# Nanobody mutants against the putative septum site-determining protein MinD

Target, putative MinD from Bacilli: MGKAYVITSGKGGVGKTTSSANIGTALAMLGKKVCLMDLDIGLRNLDVVLGLDNRIMYDIVDVATGRAKLAQALVKDKRFDDLLYLLPAAQNTDKTALNEEQVVQIVNELKPDFDYVLIDCPAGIEQGFMNAIAGADSAIICNDARNFSCSGC

Starting nanobody (numbered sequentially along the chain, not by an antibody scheme): QVQLQESGGGVVGPGGSLRLACAFSGRTSSIYDVAWFRQTPGEERDFVAAINWSDGSTSYGDFVEGRFTITRDNAKNTVNLQMNFLKPEDTADYYCAANVYEGKYRYEDYWGQGTQVTVSS

Computed backbone of the complex, before any changes:
């Protein structure tokens, strides 16, 4: 079973999404199978950072509401063969479209197929952040581009 | 590989109708879902309608409100979007997309180039 980590910081856009992409790609380069979950409906998204934004048909809200199967929404980053996948955030959906139970269920469905599930969440304390924490086993807190810490282990 | 080509866009007055078509070529036997999206410049794509290739079940974006109908024609390898009672806010580029089964429980998305729909008085 894979492990789920929430990646967070004190402010949205303060290197968090770039750090999520960098950690995910680094783990894939080490031969680990990684899913990046984008829960951050903000100015910069994982799909844009990874260069996948123009090829997305289904997003995490589609999975949560049953419009798509999880496998249909996963976007492969072909640079890493079968090792790096993105579950993209909804762009035009109210932030309250997901609840904590839905996030937990999606994470549990991902864990058998991935070594790591990395959850990119909105900064601050709000429903999107609570959803991300609910799905995570541990947290990675981004304080500086070169410094990371782990908590909740 | 699957190739998608949209057609049927154009200019129409408010309350008018248009019929969009999405033609498929290539490895079409593995298509799972087909959907229509729309996008205005500087905005994110909006979901319009989807149809499951195998059972024909459909879904629609909330803003459609019964005005659009998605259908498929397996013999012609096409999916159509009948758009009725068009409003100025329906003005957008309309894209078709296909979610294609690649084997081993994996799927790939393929997109058309888009067709412009303009609703103006």
């Amino acid at each position: 079973m894979g492990k789920a980590y929430v990646i967070t910081s004190g402010k949205g856009g303060v290197g968090k999404t770039t750090s999520s992409a960098n950690i995910g790609t680094a783990l894939a380069m080490l031969g680990k199978k990684v899913c990046l979950m984008d829960l951050d409906i903000g100015l910069r998204n994982l799909d844009v950072v990874l260069g996948l934004d123009n090829r997305i048909m289904y997003d995490i809200v589609d999975v949560a509401t049953g419009r798509a199967k999880l496998a249909q929404a996963l976007v492969k980053d072909k640079r890493f063969d079968d090792l790096l996948y993105l579950l993209p955030a909804a762009q035009n959906t109210d932030k309250t479209a997901l609840n904590e139970e839905q996030v937990v269920q999606i994470v549990n469905e991902l864990k058998p197929d991935f070594d790591y599930v990395l959850i990119d969440c909105p900064a601050g304390i709000e429903q999107g952040f609570m959803n991300a924490i609910a799905g995570a086993d541990s947290a990675i807190i981004c304080n500086d581009a070169r410094n990371f810490s782990c908590s909740g282990c | 590989q699957v190739q998608l080509q949209e057609s049927g866009g154009g200019v129409v007055g408010p309350g008018g109708s248009l019929r969009l078509a999405c033609a498929f070529s290539g490895r079409t036997s593995s298509i799972y879902d087909v959907a229509w999206f729309r996008q205005t410049p500087g905005e994110e794509r909006d979901f319009v309608a989807a149809i499951n290739w195998s059972d024909g079940s459909t879904s629609y974006g909330d803003f459609v409100e019964g005005r659009f109908t998605i259908t498929r024609d397996n013999a012609k390898n096409t999916v159509n979007l009948q758009m009725n009672f068009l409003k100025p806010e329906d003005t957008a580029d309309y894209y078709c997309a296909a979610n294609v089964y690649e084997g081993k429980y994996r799927y790939e998305d393929y997109w058309g180039q888009g067709t412009q729909v303009t609703v103006s008085s």

Every structure and binding outcome described here was computed, not measured.

Mutant 1. Gly103→Asp + Asp109→Leu, both in CDR3, was predicted to destabilize the complex severely. The binder's Gly103 had made no lasting contact, while Asp109 had lain against target Met57 and hydrogen-bonded to its backbone. A leucine side chain cannot form that bond, but no reliable binding geometry emerged and the two edits could not be separated. The starting design remained the baseline.

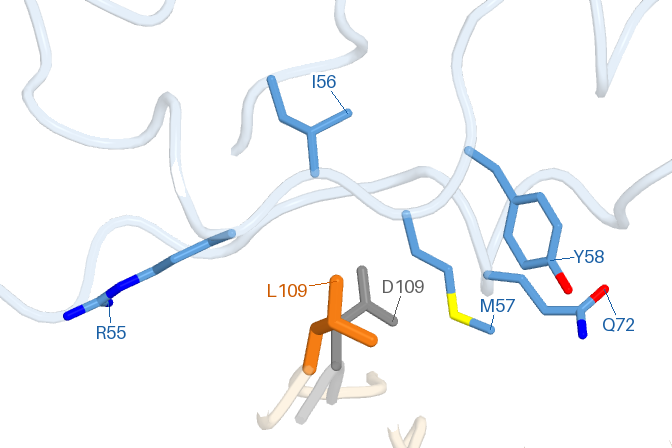
Asp109→Leu near target Arg55, Met57 and Tyr58, with the old side chain in gray, the new one in orange and target residues in blue. Throughout, dashed lines are the polar contacts of just the one model drawn; a bond that most other predictions lack is treated as absent in the text.

Mutant 2. With Arg106→Asn in CDR3, predicted affinity increased. The arginine had placed its positive charge near target Lys76, whereas the neutral asparagine only grazed that residue. Relief of the repulsion probably explained the gain, which came despite binder Asn99 losing a hydrogen bond to the backbone of target Gln72. This mutant became the baseline.

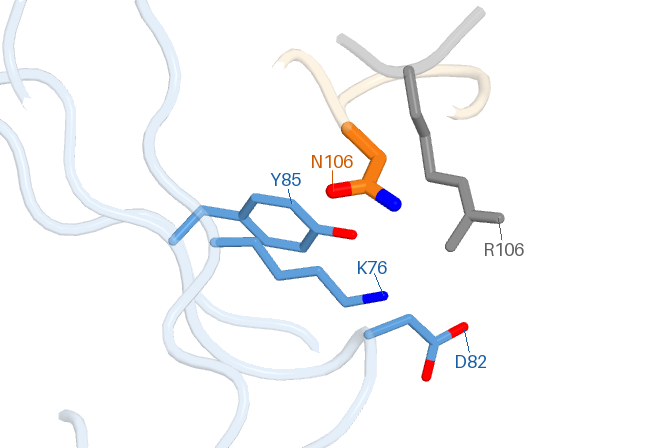
Arg106→Asn with target Lys76, Asp82 and Tyr85.

Mutant 3. Ala97→Leu + Tyr105→Arg, both in CDR3, was strongly disfavored by the calculation. Ala97 had rested against target Met57. Tyr105 had covered a largely hydrophobic patch of target Ala71, Leu74, Tyr85 and Phe114, and had hydrogen-bonded to target Asp113. The mutant could not be placed with confidence, so this pair alone did not show which edit was responsible. Neither was kept.

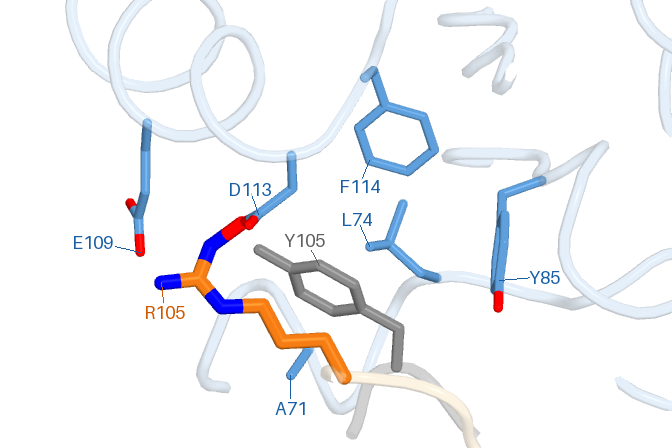
Tyr105→Arg with target Ala71, Leu74, Tyr85, Asp113 and Phe114.

Mutant 4. Predicted affinity fell sharply with Asp33→Tyr in CDR1. The aspartate had hydrogen-bonded to both Tyr58 and Gln72 of the target, and without it the model found no dependable arrangement of the complex. A bulky ring presumably could not reproduce the bonds of a short carboxylate between those side chains. Asp33 stayed.

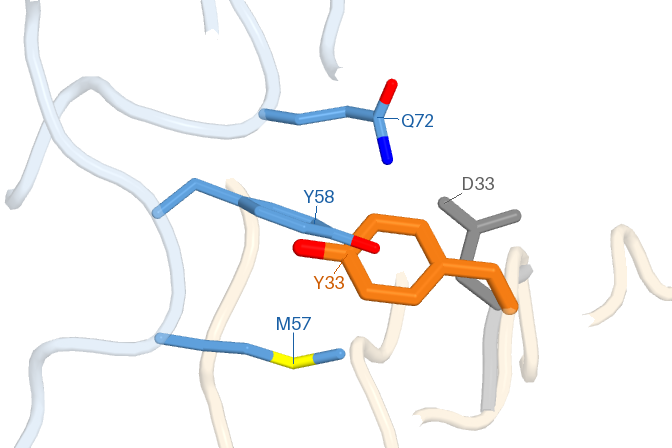
Asp33→Tyr, laid onto the earlier design's pose, with target Met57, Tyr58 and Gln72.

Mutant 5. Asn99→Leu in CDR3 was predicted to destabilize the complex greatly. Leucine, similar in size but nonpolar, still touched target Met57 and Gln72, but gave up the contact with Tyr58 and the hydrogen bond to Gln72. Binder Asp109 also lost its bond to the Met57 backbone, and binder Glu44 its contacts with target Asn92 and Thr93. New polar contacts elsewhere, including a salt bridge from Asp109 to target Arg55, evidently did not compensate. The baseline was unchanged.

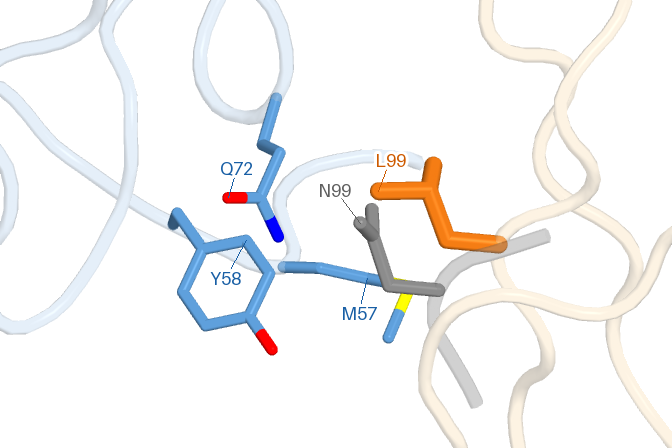
Asn99→Leu with target Met57, Tyr58 and Gln72.

Mutant 6. Tyr105→Arg, this time alone, left predicted affinity essentially unchanged. The arginine traded the ring's hydrophobic packing for a salt bridge with target Asp113, which binder Lys104 lost in turn. Binder Asn99 and Asn106 gained hydrogen bonds to the target's Gln72 backbone and Tyr85, respectively, and the changes appeared to cancel. The edit was not kept, but it pointed to Ala97→Leu as the likely problem in mutant 3.

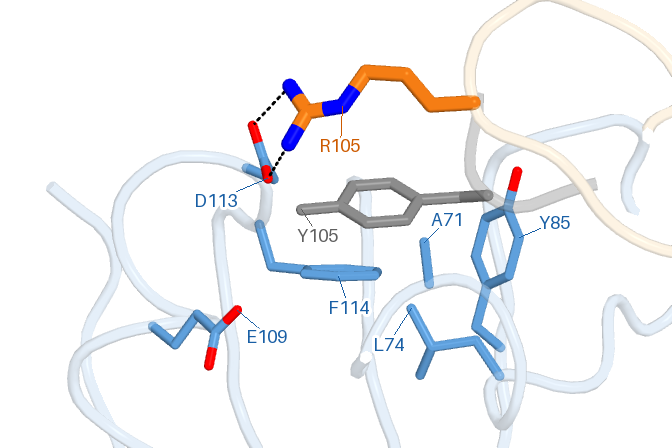
Tyr105→Arg with target Leu74, Tyr85, Glu109, Asp113 and Phe114.

Mutant 7. The calculation strongly disfavored Ala35→Ile in CDR1. Alanine had only just reached target Met57 and Tyr58, and isoleucine packed against both. Added hydrophobic contact usually helps, so the contacts did not explain the result. Isoleucine may simply have been too large for the space. Ala35 was retained.

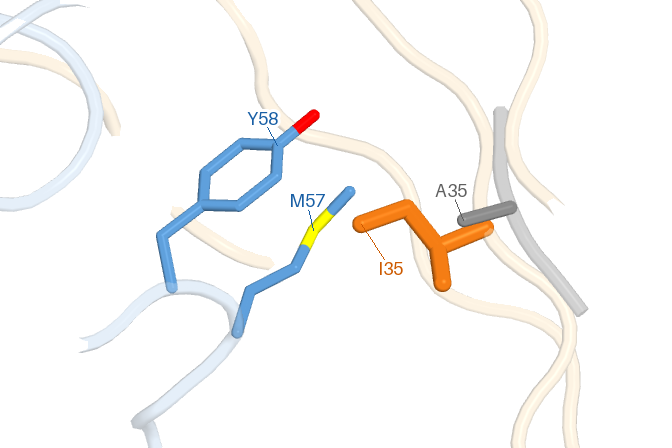
Ala35→Ile with target Met57 and Tyr58.

Mutant 8. Asp109→Trp in CDR3 produced a large decrease in predicted affinity. In the baseline, the aspartate had lain against target Arg55 and Met57 and bonded to the Met57 backbone. The mutant gave no trustworthy model of the complex, suggesting that a broad, rigid indole fitted poorly against this target loop. It was dropped.

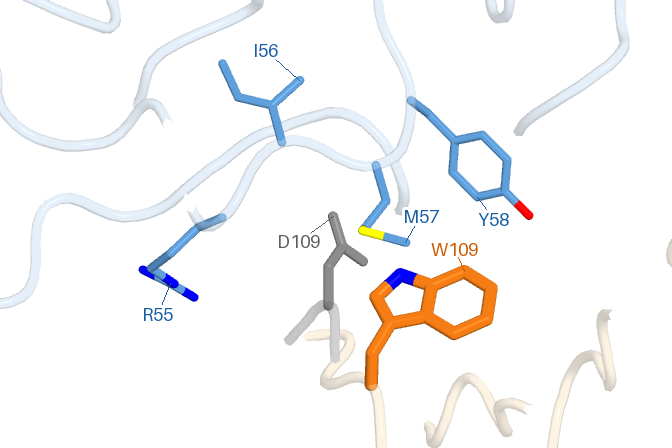
Asp109→Trp with target Arg55, Ile56, Met57 and Tyr58.

Mutant 9. Ala50→Phe + Tyr105→Pro was predicted to destabilize the complex substantially. In CDR2, where alanine had made no consistent contact, phenylalanine merely brushed target Tyr58. In CDR3, proline kept only a faint touch on target Ala71, abandoning the rest of the hydrophobic patch and the bond to target Asp113. Binder Lys104 lost its salt bridge to Asp113 as well. Those losses were a plausible cause, though neither edit was tested alone. Both were discarded.

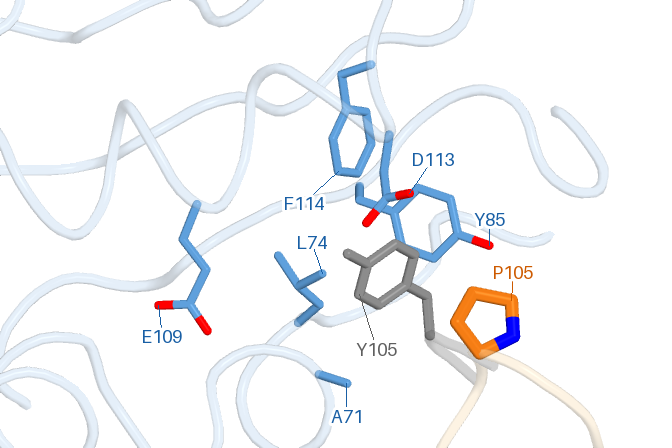
Tyr105→Pro with target Ala71, Leu74, Tyr85, Asp113 and Phe114.

Mutant 10. For Tyr107→Ala + Asp109→Arg, both in CDR3, predicted affinity decreased steeply. The edits removed a ring that had leaned on Ala71 and Gln72 in a target helix, and replaced the carboxylate bonded to the target's Met57 backbone with a long cation. The mutant's placement was too uncertain to read new contacts, and either edit could have been responsible. The baseline stood.

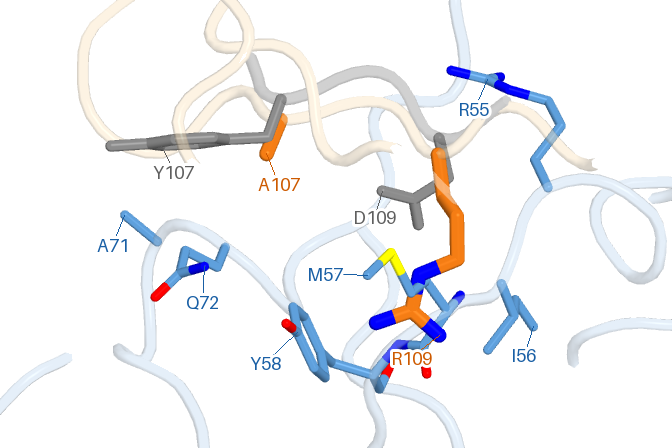
Tyr107→Ala + Asp109→Arg, laid onto the earlier design's pose, with target Arg55, Met57, Ala71 and Gln72.

Mutant 11. Tyr107→Met in CDR3 was disfavored by the calculation. Methionine touched the same target residues, Ala71 and Gln72, while binder Asp33 gained contact with target Tyr58 and binder Asn99 a bond to the Gln72 backbone. No lost contact accounted for the decline, though a flat ring may cover this helix better than a flexible chain does. Tyr107 stayed.

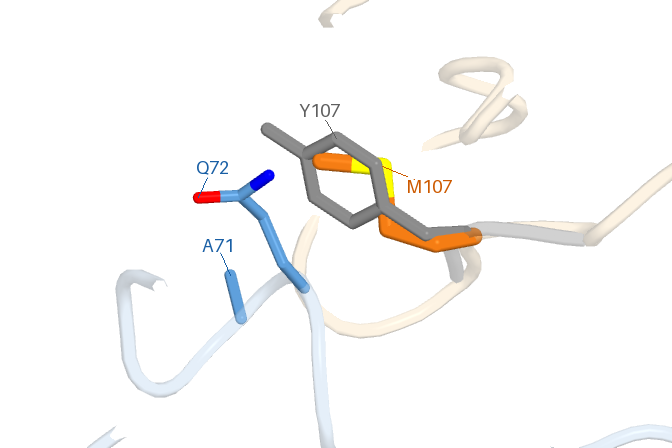
Tyr107→Met with target Ala71 and Gln72.

Mutant 12. Tyr105→Trp in CDR3 was predicted to stabilize the complex. The indole kept the tyrosine's packing and its hydrogen bond to target Asp113, and also reached target Leu70 and Leu110. Binder Asn99 and Asn106 gained the same bonds as in mutant 6, while binder Glu44 lost one to the target's Thr93 backbone. Fuller coverage of the hydrophobic patch, with a hydrogen-bond donor preserved, was the likely benefit. This became the baseline, carrying Trp105 and Asn106.

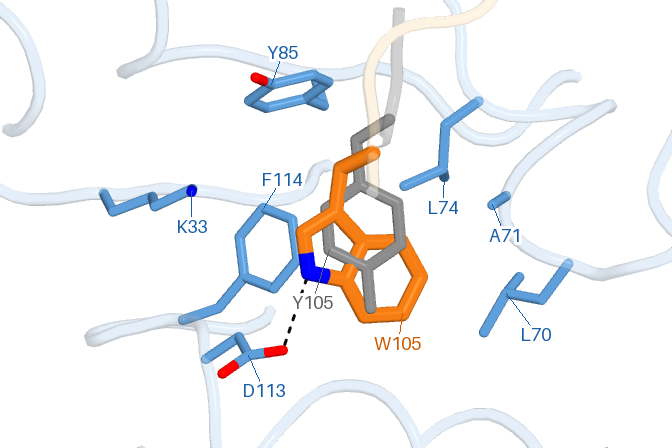
Tyr105→Trp with target Leu70, Ala71, Leu74, Tyr85, Asp113 and Phe114.

Mutant 13. Ser30→Gly in CDR1 made no appreciable difference to predicted affinity. Neither residue engaged the target consistently, which fitted a position outside the interface. Binder Glu44 lost a bond to the target's Asn92 backbone and binder Glu108 a salt bridge to target Arg55, apparently at little cost. The edit was not carried forward.

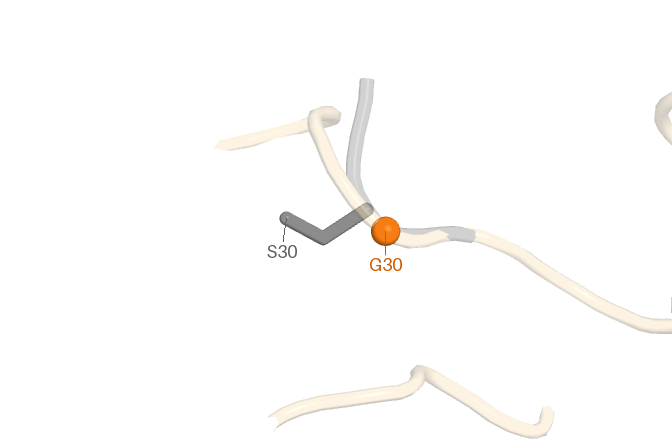
Ser30→Gly, with no target residue close enough to be drawn.

Mutant 14. Predicted affinity decreased with Asp109→Leu alone. In this CDR3 position, leucine packed against target Arg55, Ile56 and Met57 but could not replace the bond to the Met57 backbone. Binder Asn99 also lost its hydrogen bonds to target Gln72 and its contact with Tyr58. Extra nonpolar contact seemed a poor exchange for these polar interactions. The decline was milder than in mutant 1, although the baselines differed. The edit was rejected.

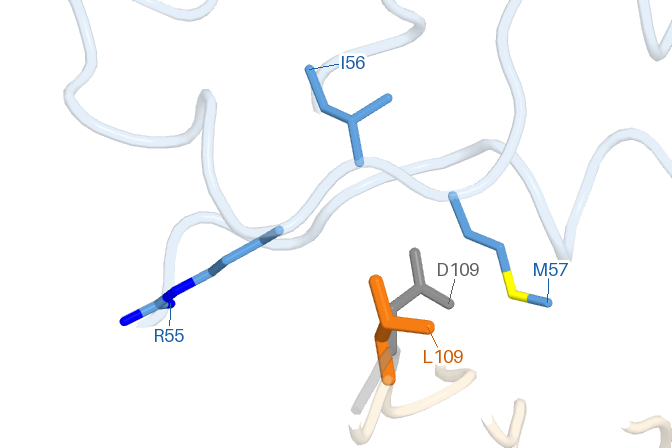
Asp109→Leu with target Arg55, Ile56 and Met57.

Mutant 15. The calculation neither favored nor disfavored Ala35→Val in CDR1. Valine turned alanine's marginal touch on target Met57 and Tyr58 into packing, and binder Glu44 shifted contacts from target Gln91 and Asn92 toward Thr93. Set beside the isoleucine of mutant 7, on an earlier baseline, this suggested room for valine but little more, and no reward for filling it. Ala35 remained.

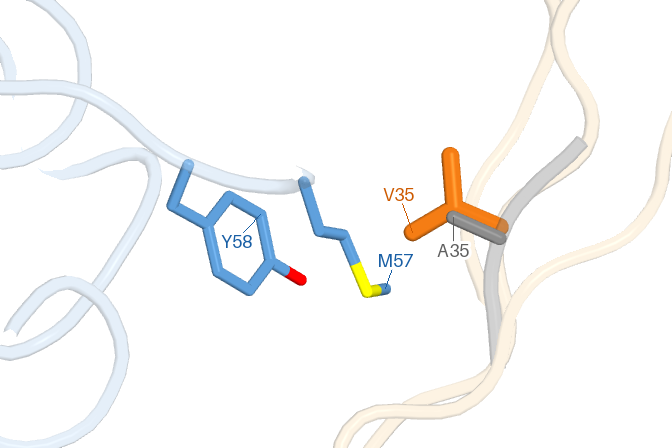
Ala35→Val with target Met57 and Tyr58.

Mutant 16. Asp33→Arg + Ser59→Thr was predicted to destabilize the complex severely. Asp33 in CDR1 had bonded to target Tyr58 and Gln72, whereas Ser59 in CDR2 had hardly reached target Arg67. No credible binding mode was found. Replacing a short acceptor with a long cation was the likelier cause, in line with mutant 4, but the edits were not separated. Neither was kept.

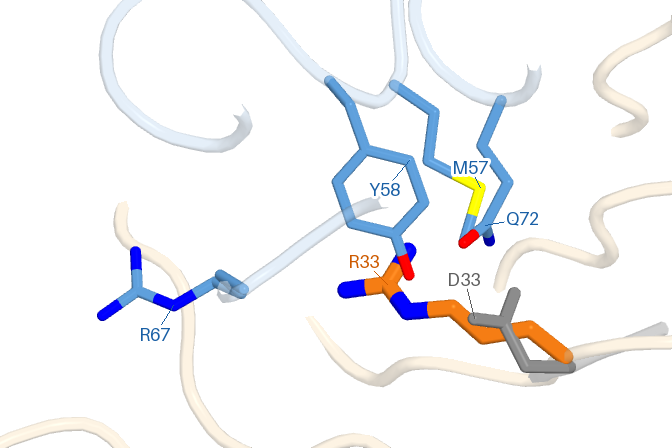
Asp33→Arg, laid onto the earlier design's pose, with target Met57, Tyr58, Arg67 and Gln72.

Mutant 17. Ala97→Pro + Asp109→Lys, both in CDR3, was favored by the calculation. Proline kept alanine's contact with target Met57. Lysine lay along target Arg55 and Met57 and, in place of the bond to the Met57 backbone, hydrogen-bonded to the backbone of target Gln72 and Leu74. Binder Asn99 lost contact with Met57, and binder Glu44 again moved toward target Thr93. Lysine's reach to backbone carbonyls and proline's rigidity could each have helped, but neither edit was isolated. Both entered the baseline.

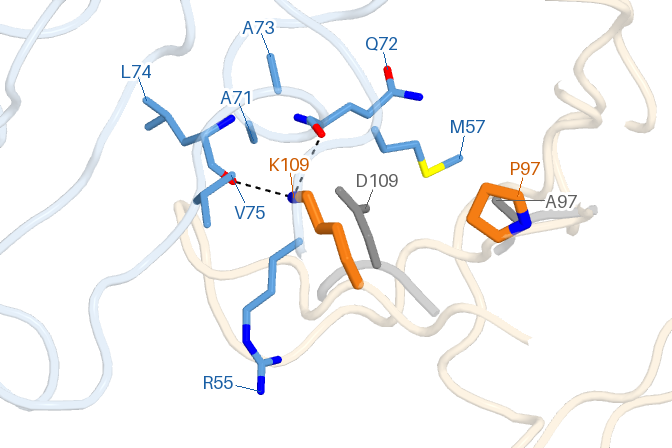
Ala97→Pro + Asp109→Lys with target Arg55, Met57, Gln72 and Leu74.

Mutant 18. Pro97→Gln in CDR3 sharply decreased predicted affinity. Proline had sat against target Met57, and with glutamine the complex could no longer be modelled reliably. Together with the leucine of mutant 3, this suggested that the space beside Met57 admits only compact side chains. Pro97 was retained.

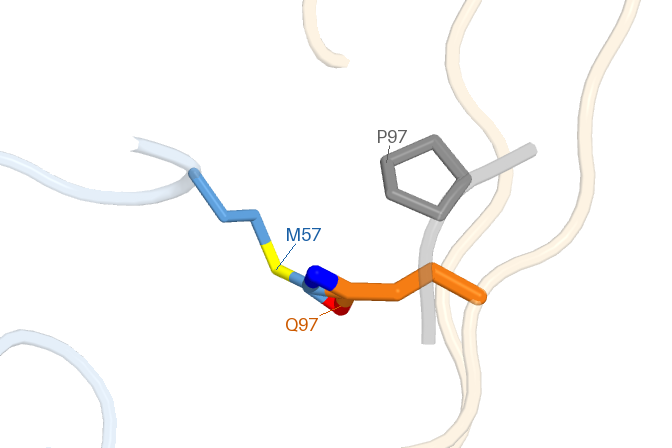
Pro97→Gln with target Met57.

The best design overall was mutant 17, carrying Ala97→Pro + Tyr105→Trp + Arg106→Asn + Asp109→Lys. Its predicted affinity was far higher than that of the starting nanobody, and its interface was modelled with confidence.

Final nanobody: QVQLQESGGGVVGPGGSLRLACAFSGRTSSIYDVAWFRQTPGEERDFVAAINWSDGSTSYGDFVEGRFTITRDNAKNTVNLQMNFLKPEDTADYYCPANVYEGKWNYEKYWGQGTQVTVSS

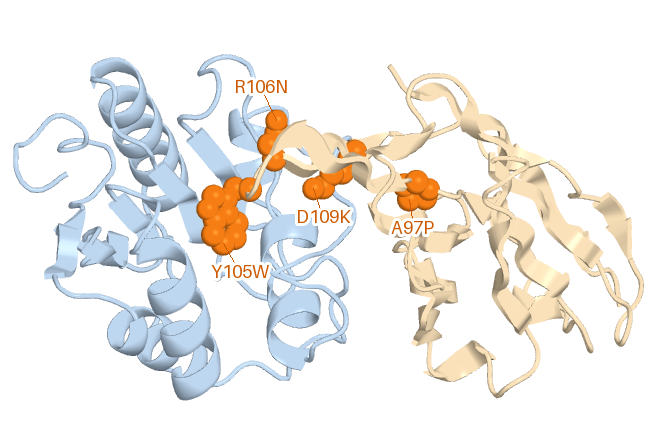
The whole final complex, with the target in pale blue, the binder in pale orange and the side chains that differ from the start as orange spheres.

Against this target, the predictions favored an interface carried mainly by CDR3. At binder position 105 they preferred tryptophan, a large aromatic that covered the target's Leu70, Ala71, Leu74, Tyr85 and Phe114 while bonding to Asp113. They preferred neutral asparagine to arginine at 106, beside target Lys76, and tyrosine to methionine at 107, against target Ala71 and Gln72. Binder Lys104 and Glu108 supplied salt bridges, the first to target Asp113 and the second to Arg55 and Lys78. Framework residues Phe37, Glu44, Arg45 and Phe47 also made contact but were never varied.

Around target Met57, Tyr58 and Gln72, the predictions favored hydrogen bonds and a close fit over bulk. That meant short polar side chains at binder positions 33 (aspartate) and 99 (asparagine), and compact ones at 35 (alanine or valine) and 97 (alanine or proline). Position 109 did best with a side chain that bonded to the target backbone, either aspartate or, alongside Pro97, lysine. Arginine there was disfavored, but was tested only together with the loss of Tyr107. The changes to avoid, by these predictions, were large residues at 33, isoleucine at 35, longer side chains at 97, hydrophobic replacements at 99 or 109, and a positive charge facing target Lys76.